# Mutating an antibody Fv against a DUF1573 domain-containing protein

The starting design is an antibody Fv that sits across strands and loops of its target, a DUF1573 domain-containing protein. CDR-H1 and CDR-H2 lie on the strands, CDR-L1 and CDR-L3 mainly hold the loops, and an acidic CDR-H3 reaches both.

Target sequence: MKVFGSFLVVFLISFSINAQEFKFEKETIDYGKVNKGSNGESTFVFTNVGDAPLIIKNVRSTCGCTVPKKPEKPIMPGEKGEIKVSYDTNRIGGFSKSINIFSNAKNARKVIRIKGVVLTGVSMEKEKSIVSDSQ

Starting design: VH: EVQLVQSGAEVKKPGESLKISCKGSGYDFTISFIAWVRQMPGKGLEWMGMILPYDSETRYSPSFQGQVTISADKSITTAYLQWSSLKASDTAMYYCARDDDDNDTEFAYWGQGTLVTVSS VL: DIVMTQTPLSSPVTLGQPASISCRSSQSLLTSFGTNYLSWLQQRPGQPPRLLIYKASTRASGVPDRFSGSGAGTDFTLKISRVEAEDVGVYYCMQTLQDPYTFGGGTKVEIK

Modelled complex:
Amino acid sequence: MKVFGSFLVVFLISFSINAQEFKFEKETIDYGKVNKGSNGESTFVFTNVGDAPLIIKNVRSTCGCTVPKKPEKPIMPGEKGEIKVSYDTNRIGGFSKSINIFSNAKNARKVIRIKGVVLTGVSMEKEKSIVSDSQ
Amino acid sequence: EVQLVQSGAEVKKPGESLKISCKGSGYDFTISFIAWVRQMPGKGLEWMGMILPYDSETRYSPSFQGQVTISADKSITTAYLQWSSLKASDTAMYYCARDDDDNDTEFAYWGQGTLVTVSS
Amino acid sequence: DIVMTQTPLSSPVTLGQPASISCRSSQSLLTSFGTNYLSWLQQRPGQPPRLLIYKASTRASGVPDRFSGSGAGTDFTLKISRVEAEDVGVYYCMQTLQDPYTFGGGTKVEIK
């Protein structure tokens, strides 16, 4: 009788955990140094560590140079999801940009970041094309 | 409220060193580049370079590479512009500006300027 | 470096009349992302520069709607629909497509 009551108390205490929550493997992706015109895509991987379906409502960048793409379907408990981000690598120089993720999670607004430096060099494909055209 | 407050005017002689400052407040100082911009008397604007305080990533205009040092101390939210040996041609107004923010409004915030006069 | 060319150098304007400032870049400021990395700054006498327009046509916070930006690629225009006394100053275009960031030579707007 007393042992059963103690188990109920322990279970009730454990019931207070968050219903939807996601955990990112990285919250900042550093592109390092990349050449102009190179592939500016990166992928943020997260896990739904909650116990209910996670819905990404919107993903916004404040920069027209940064284009995020959200998952279309709910992320079930224990599943991984991805947010893909494309940076405009035709912009030469240093960058540091925030991406806002709006969801049904307890922390309804999550911020992730990209940073890096785009160098003056051209992609290998562009360099080959430039040499070919000038001949 | 975002503010950039610069150190006061300087009167120097050629060959002297100088370090001027730009203190940021009202935002996360570490996530935005701080740029330095020169305006010579009666002239236009020139971008000198910028620094990201997060990791001290520093970019220089070729015209200023090796002429000045840009640095930052994130513990006191301050960026610096420094000369090891001033020349009379360094006489100018120097502005700091925030290069990047959450709204992608590059150069939305400017310091009040620091007048540097270099003369014998 | 991207060369930015502004015209006119000086724009004396009758109070309440429109002003138009042209900016041309030596190469396109538009990328495949669809953004024009062109800004307009105002510098009133004795003051630091102030951002007016970014991304060619977006007004910065607190900028009156009499200021408008237009254009794409290499040709951009700043318009002031009705010039007020407080609009006196020097206007600069600026490209942020690539470092070094570069400015136009400036256009002085003054009341005649």

Binder residues carry H: or L: for the heavy or light chain, and target residues have no prefix. Numbering runs sequentially along each chain and follows no antibody scheme. All structures and changes in binding described here are computed predictions, and none has been confirmed by measurement.

Each variant is built on the current lead and compared with it, beginning with the starting design.

## H:M50Y

What happens when tyrosine replaces this CDR-H2 methionine? H:M50Y is predicted to be severely damaging. H:Met50 rests against Gly94 in a target strand, whereas the tyrosine finds no lasting contact, and the hydrogen bond from L:Thr35 to the Gly64 backbone also disappears. Glycine allows a very close approach, which probably suits a flexible methionine better than a rigid ring.

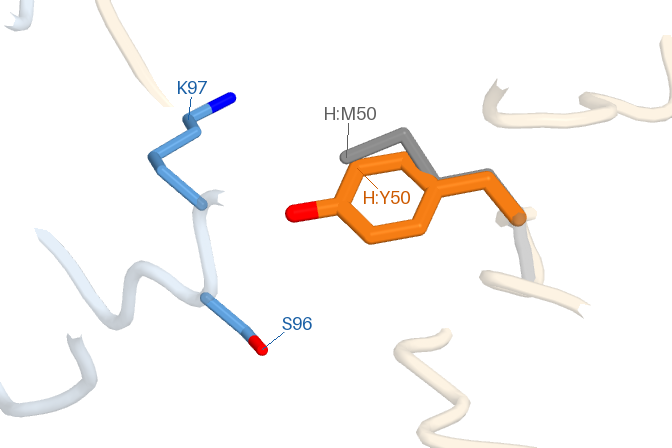
H:M50Y near Ser96 and Lys97, with the old binder laid onto the new pose, the old side chain gray, the new one orange and target residues blue. Each close-up shows one of several predicted models, with close polar atoms joined by dashes; the text follows the consensus of the predictions, so the two can differ.

## H:F33R

Can arginine stand in for phenylalanine in CDR-H1? H:F33R is a much poorer predicted binder. H:Phe33 lies against Gly94 and Phe95, but arginine keeps only Gly94. The backbone hydrogen bonds from H:Ile31 to Ser96 and from L:Asp99 to Ile92 are lost. H:Asp55 no longer sits near the like-charged Asp30, yet that relief seems too small to offset placing a charge on a nonpolar patch.

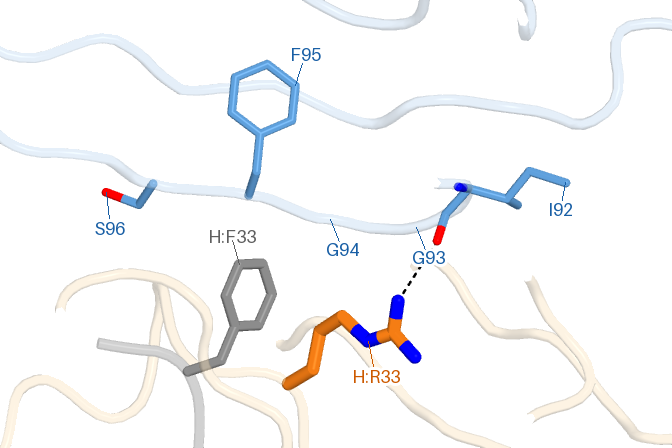
H:F33R beside the target stretch from Ile92 to Ser96.

## L:T31Y

How does tyrosine fare in place of this CDR-L1 threonine? The predicted effect of L:T31Y is strongly negative. L:Thr31 hydrogen-bonds to Asp88 and nestles against it and Asn90, while the variant cannot be placed reliably on the target. Tyrosine also has a hydroxyl, but carries it on a ring that is probably too long for this loop.

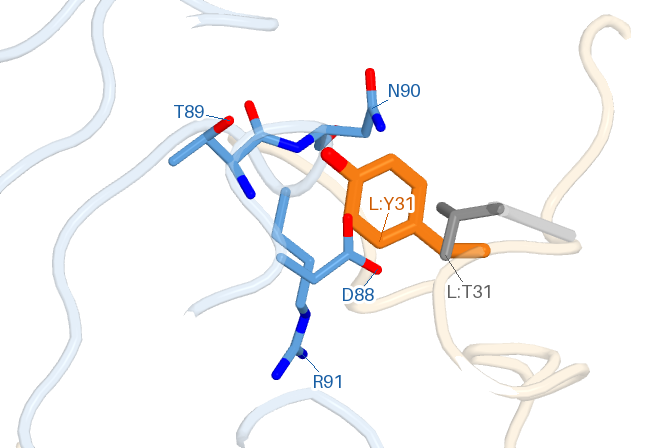
L:T31Y laid onto the earlier pose, with Asp88, Thr89, Asn90 and Arg91.

## L:S32Y

What does tyrosine do one position along, in place of serine? L:S32Y is predicted to impair binding greatly. L:Ser32 only grazes Asn90, yet the variant has no dependable binding pose. That faint contact does not explain the result, though the ring may crowd the target loop or disturb CDR-L1.

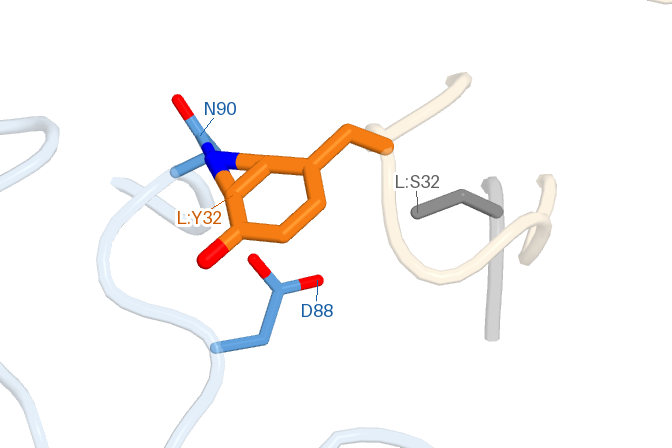
L:S32Y next to Asp88 and Asn90.

## L:Y37L

Can leucine take over from the CDR-L1 tyrosine? L:Y37L is predicted to be highly damaging. H-bonding to Asp88 and leaning on Cys65 and Arg91, L:Tyr37 bridges separate target loops. With leucine, the complex is left uncertain, plausibly because this side chain lacks the reach, flat face and hydroxyl of tyrosine.

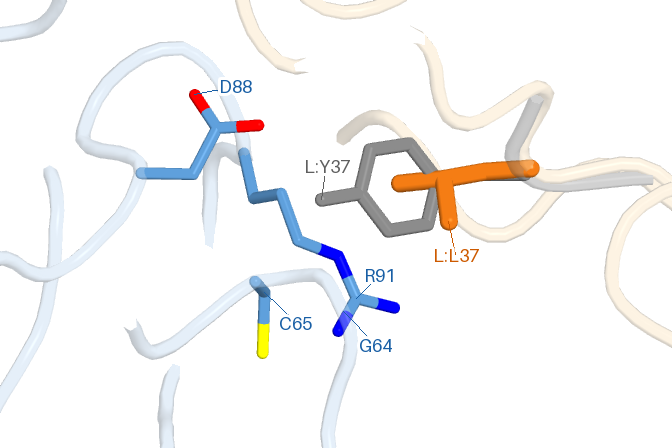
L:Y37L laid onto the earlier pose, among Gly64, Cys65, Asp88 and Arg91.

## H:D100L

What follows from swapping a CDR-H3 aspartate for leucine? H:D100L gives a far poorer predicted binder. H:Asp100 has no persistent contact with the target, and the variant has no well-defined pose, so contacts offer no explanation. The aspartate may help shape CDR-H3.

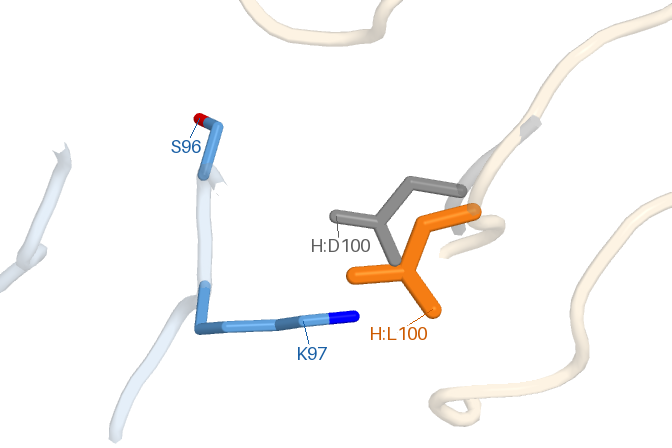
H:D100L laid onto the earlier pose, near Ser96 and Lys97.

## H:I31T

How does a smaller, polar residue compare with isoleucine in CDR-H1? H:I31T has a large negative predicted effect. H:Ile31 presses on Arg113 and hydrogen-bonds through its backbone to Ser96, while threonine merely brushes both. Elsewhere, H:Tyr54 leaves Lys115, L:Thr31 leaves Asn90, and L:Thr35 loses its bond to Gly64. The nonpolar bulk of isoleucine may help seat the whole Fv.

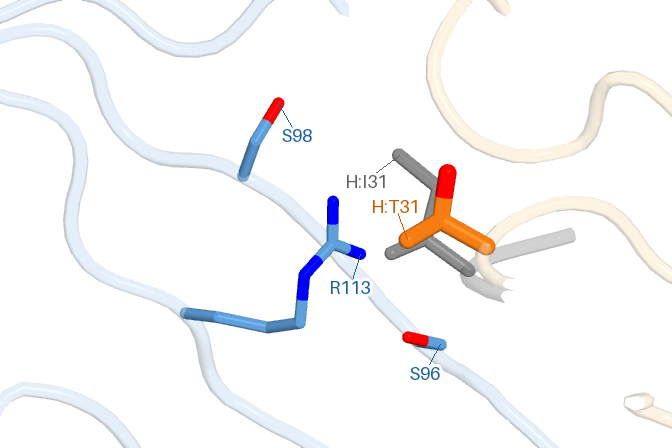
H:I31T with Ser96, Ser98 and Arg113.

## H:E106W

What if tryptophan replaces the CDR-H3 glutamate? H:E106W is predicted to impair binding. H:Glu106 forms salt bridges with Arg91 and Lys97, which tryptophan exchanges for packing against Cys63. L:Tyr101 gains a hydrogen bond to Arg91, but those from L:Thr35 to Gly64 and L:Asp99 to Ile92 are lost. The new contacts apparently do not repay the loss of charge pairing.

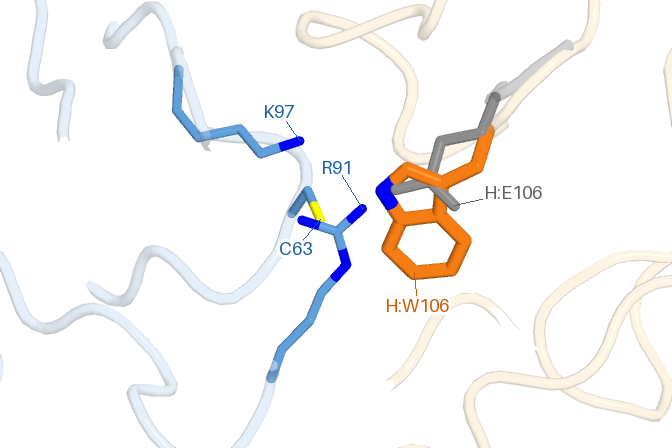
H:E106W among Cys63, Arg91 and Lys97.

## L:Q98F

Does phenylalanine suit the glutamine position in CDR-L3? L:Q98F is predicted to be very damaging. L:Gln98 lies against Ile92, and the variant yields no trustworthy pose. A nonpolar neighbor might seem to invite a ring, but its shape may not fit, or the glutamine's amide may support CDR-L3 itself.

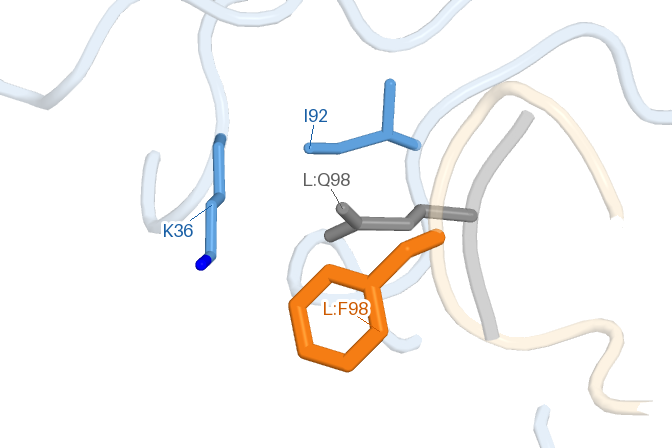
L:Q98F laid onto the earlier pose, with Lys36 and Ile92.

## H:D102H

What does histidine do in place of aspartate midway along CDR-H3? H:D102H is predicted to impair binding sharply. H:Asp102 hydrogen-bonds to Thr62 through its backbone, and the variant's placement is unresolved. Histidine could in principle make the same bond, so the cause may lie in loop shape or lost negative charge.

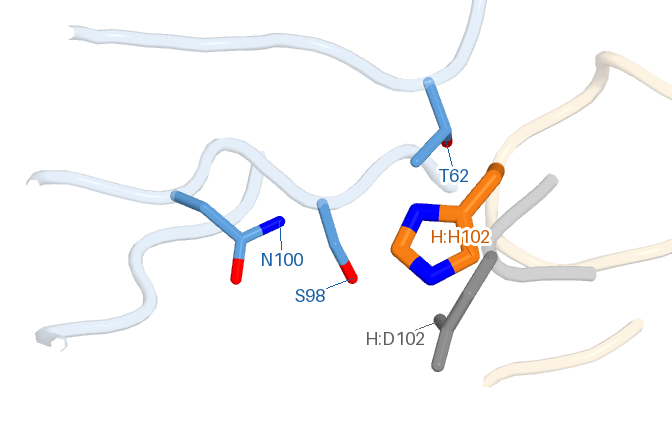
H:D102H laid onto the earlier pose, near Thr62, Ser98 and Asn100.

## L:Y37G

How does glycine fare in place of the CDR-L1 tyrosine? L:Y37G is a much poorer predicted binder. Glycine has no side chain to meet Cys65 and Arg91 or to bond with Asp88, and no convincing pose emerges. As with leucine, the missing ring and hydroxyl are the likely cause, and glycine may also loosen the loop.

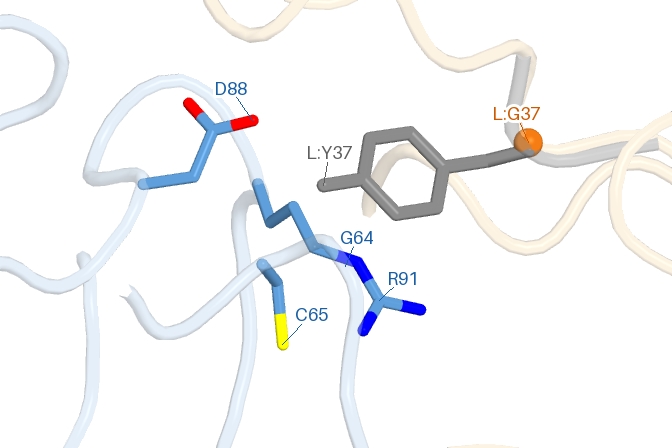
L:Y37G laid onto the earlier pose, among Gly64, Cys65, Asp88 and Arg91.

## H:D104S

What happens when serine replaces aspartate further along CDR-H3? H:D104S is predicted to be advantageous, and this variant becomes the current lead. H:Asp104 touches Thr62 and Cys63, hydrogen-bonds to the Gly64 backbone and forms a salt bridge with Lys97. Serine only skims Thr62, and the H:Asp102 backbone bond to Thr62 goes too, while L:Tyr101 gains a hydrogen bond to Arg91.

These contacts alone do not explain the gain. A small neutral residue may ease repulsion within this very acidic loop, or cost less to strip of water.

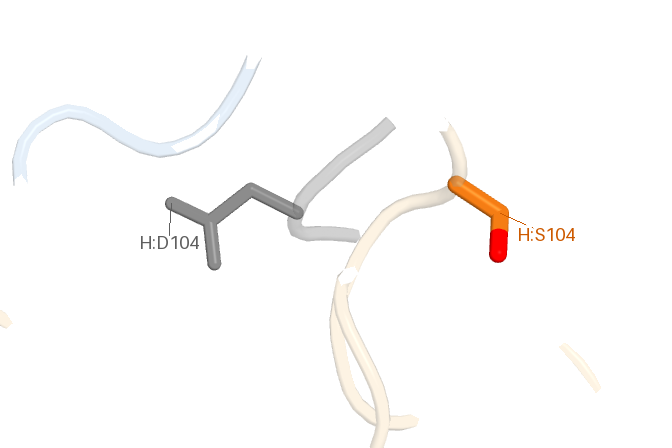
H:D104S with the old binder laid onto the new pose and no target residue close enough to draw.

## L:D99E

What does lengthening aspartate to glutamate do in CDR-L3? L:D99E is predicted to improve binding, so the current lead becomes H:D104S + L:D99E. Both residues pair backbone to backbone with Ile92, but glutamate also rests on Gly93 and hydrogen-bonds to the Gly94 backbone. The charge is unchanged, so the benefit probably comes from reaching the main chain that these glycines leave accessible.

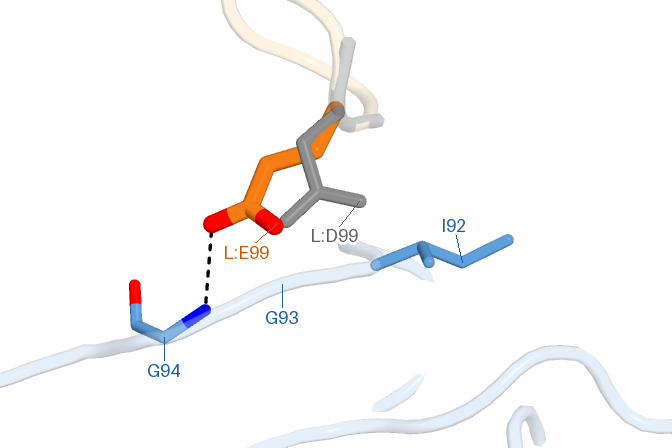
L:D99E beside Ile92, Gly93 and Gly94.

## H:R59Y

How does tyrosine compare with arginine in CDR-H2? The predicted effect of H:R59Y is negative. In the current lead, H:Arg59 makes only glancing contact with Gly93, Gly94 and Val117. Tyrosine instead meets Thr62, with the Fv in a different pose. The arginine may therefore help set the binder's orientation despite its light contact.

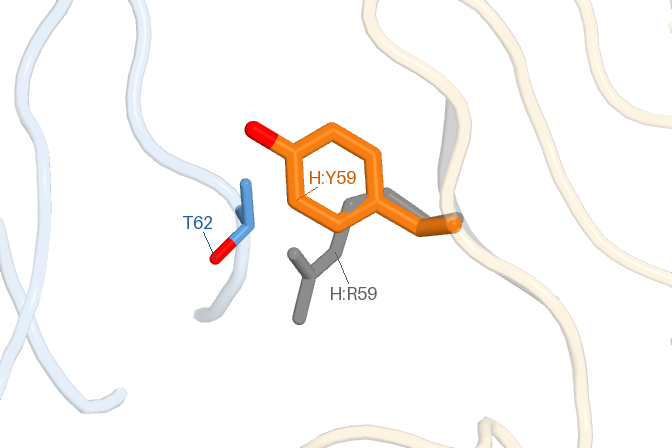
H:R59Y near Thr62, with the old binder laid onto the new pose.

## H:Y54F

What comes of removing a hydroxyl from CDR-H2? H:Y54F is predicted to be severely damaging. H:Tyr54 lies along Lys115, and with phenylalanine the Fv finds no reliable position. The ring is retained, so this packing does not account for the loss. The hydroxyl may suit the charged surroundings, where H:Asp55 pairs with Lys115.

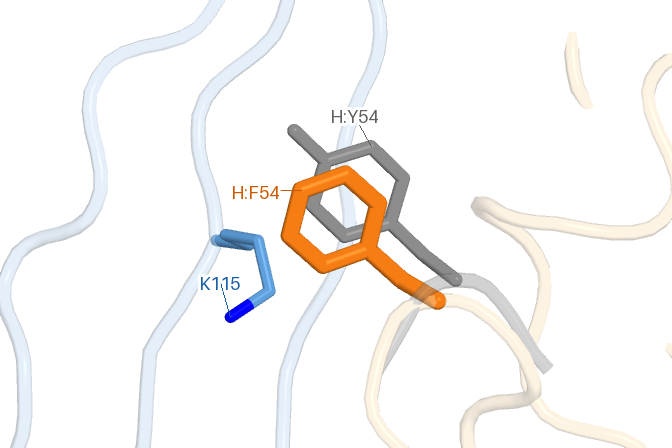
H:Y54F laid onto the earlier pose, beside Lys115.

## L:Y37L added to H:D104S + L:D99E

How does leucine fare at this CDR-L1 position in the current lead? L:Y37L again gives a far poorer predicted binder. L:Tyr37 still contacts Cys65 and Arg91 and bonds to Asp88, and leucine again leaves the pose undetermined. The mutations carried forward do not appear to reduce the need for tyrosine.

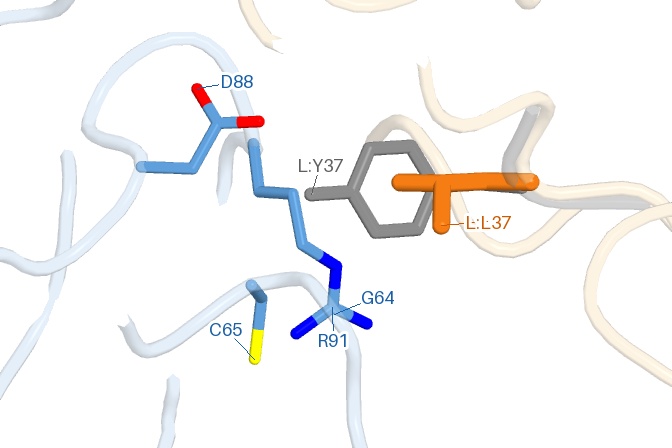
L:Y37L laid onto the earlier design's pose, with Gly64, Cys65, Asp88 and Arg91.

## The final design

The best design is H:D104S + L:D99E, a far better predicted binder than the start, with a confidently modelled interface.

Final sequence: VH: EVQLVQSGAEVKKPGESLKISCKGSGYDFTISFIAWVRQMPGKGLEWMGMILPYDSETRYSPSFQGQVTISADKSITTAYLQWSSLKASDTAMYYCARDDDDNSTEFAYWGQGTLVTVSS VL: DIVMTQTPLSSPVTLGQPASISCRSSQSLLTSFGTNYLSWLQQRPGQPPRLLIYKASTRASGVPDRFSGSGAGTDFTLKISRVEAEDVGVYYCMQTLQEPYTFGGGTKVEIK

In this model, CDR-H3 has rearranged its hydrogen bonds. The H:Ser104 backbone bonds to Thr62, while H:Asn103 and the H:Asp102 backbone bond to Asn100. L:Lys55 in CDR-L2 also reaches the Thr62 backbone.

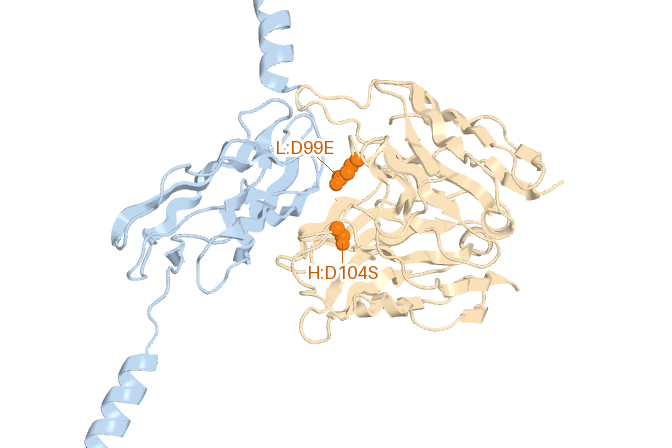
The whole final complex, with the target pale blue, the binder pale orange and the side chains of H:D104S + L:D99E as orange spheres.

## What this target wants from a binder

Along the target strands, the predictions favor nonpolar side chains: H:Phe33 and H:Met50 over Gly94, and H:Ile31 against Arg113. Beside Lys115, they prefer H:Tyr54 with its hydroxyl intact.

Around Asp88 and Arg91, they favor the compact hydroxyl of L:Thr31, the ring and hydroxyl of L:Tyr37, and the acid of H:Glu106, which also pairs with Lys97. CDR-L3 holds Ile92 through backbone bonds, and the longer acid L:Glu99 extends that grip to Gly94. Negative charge is not favored everywhere, since small, neutral H:Ser104 is preferred to a salt-bridging aspartate.

The predictions argue against new aromatic rings at H:Met50, H:Arg59, H:Asp102, H:Glu106, L:Thr31, L:Ser32 and L:Gln98, against arginine at H:Phe33, and against trimming H:Ile31 or L:Tyr37. They also favor keeping H:Asp100, which shows that a residue can matter with little direct contact.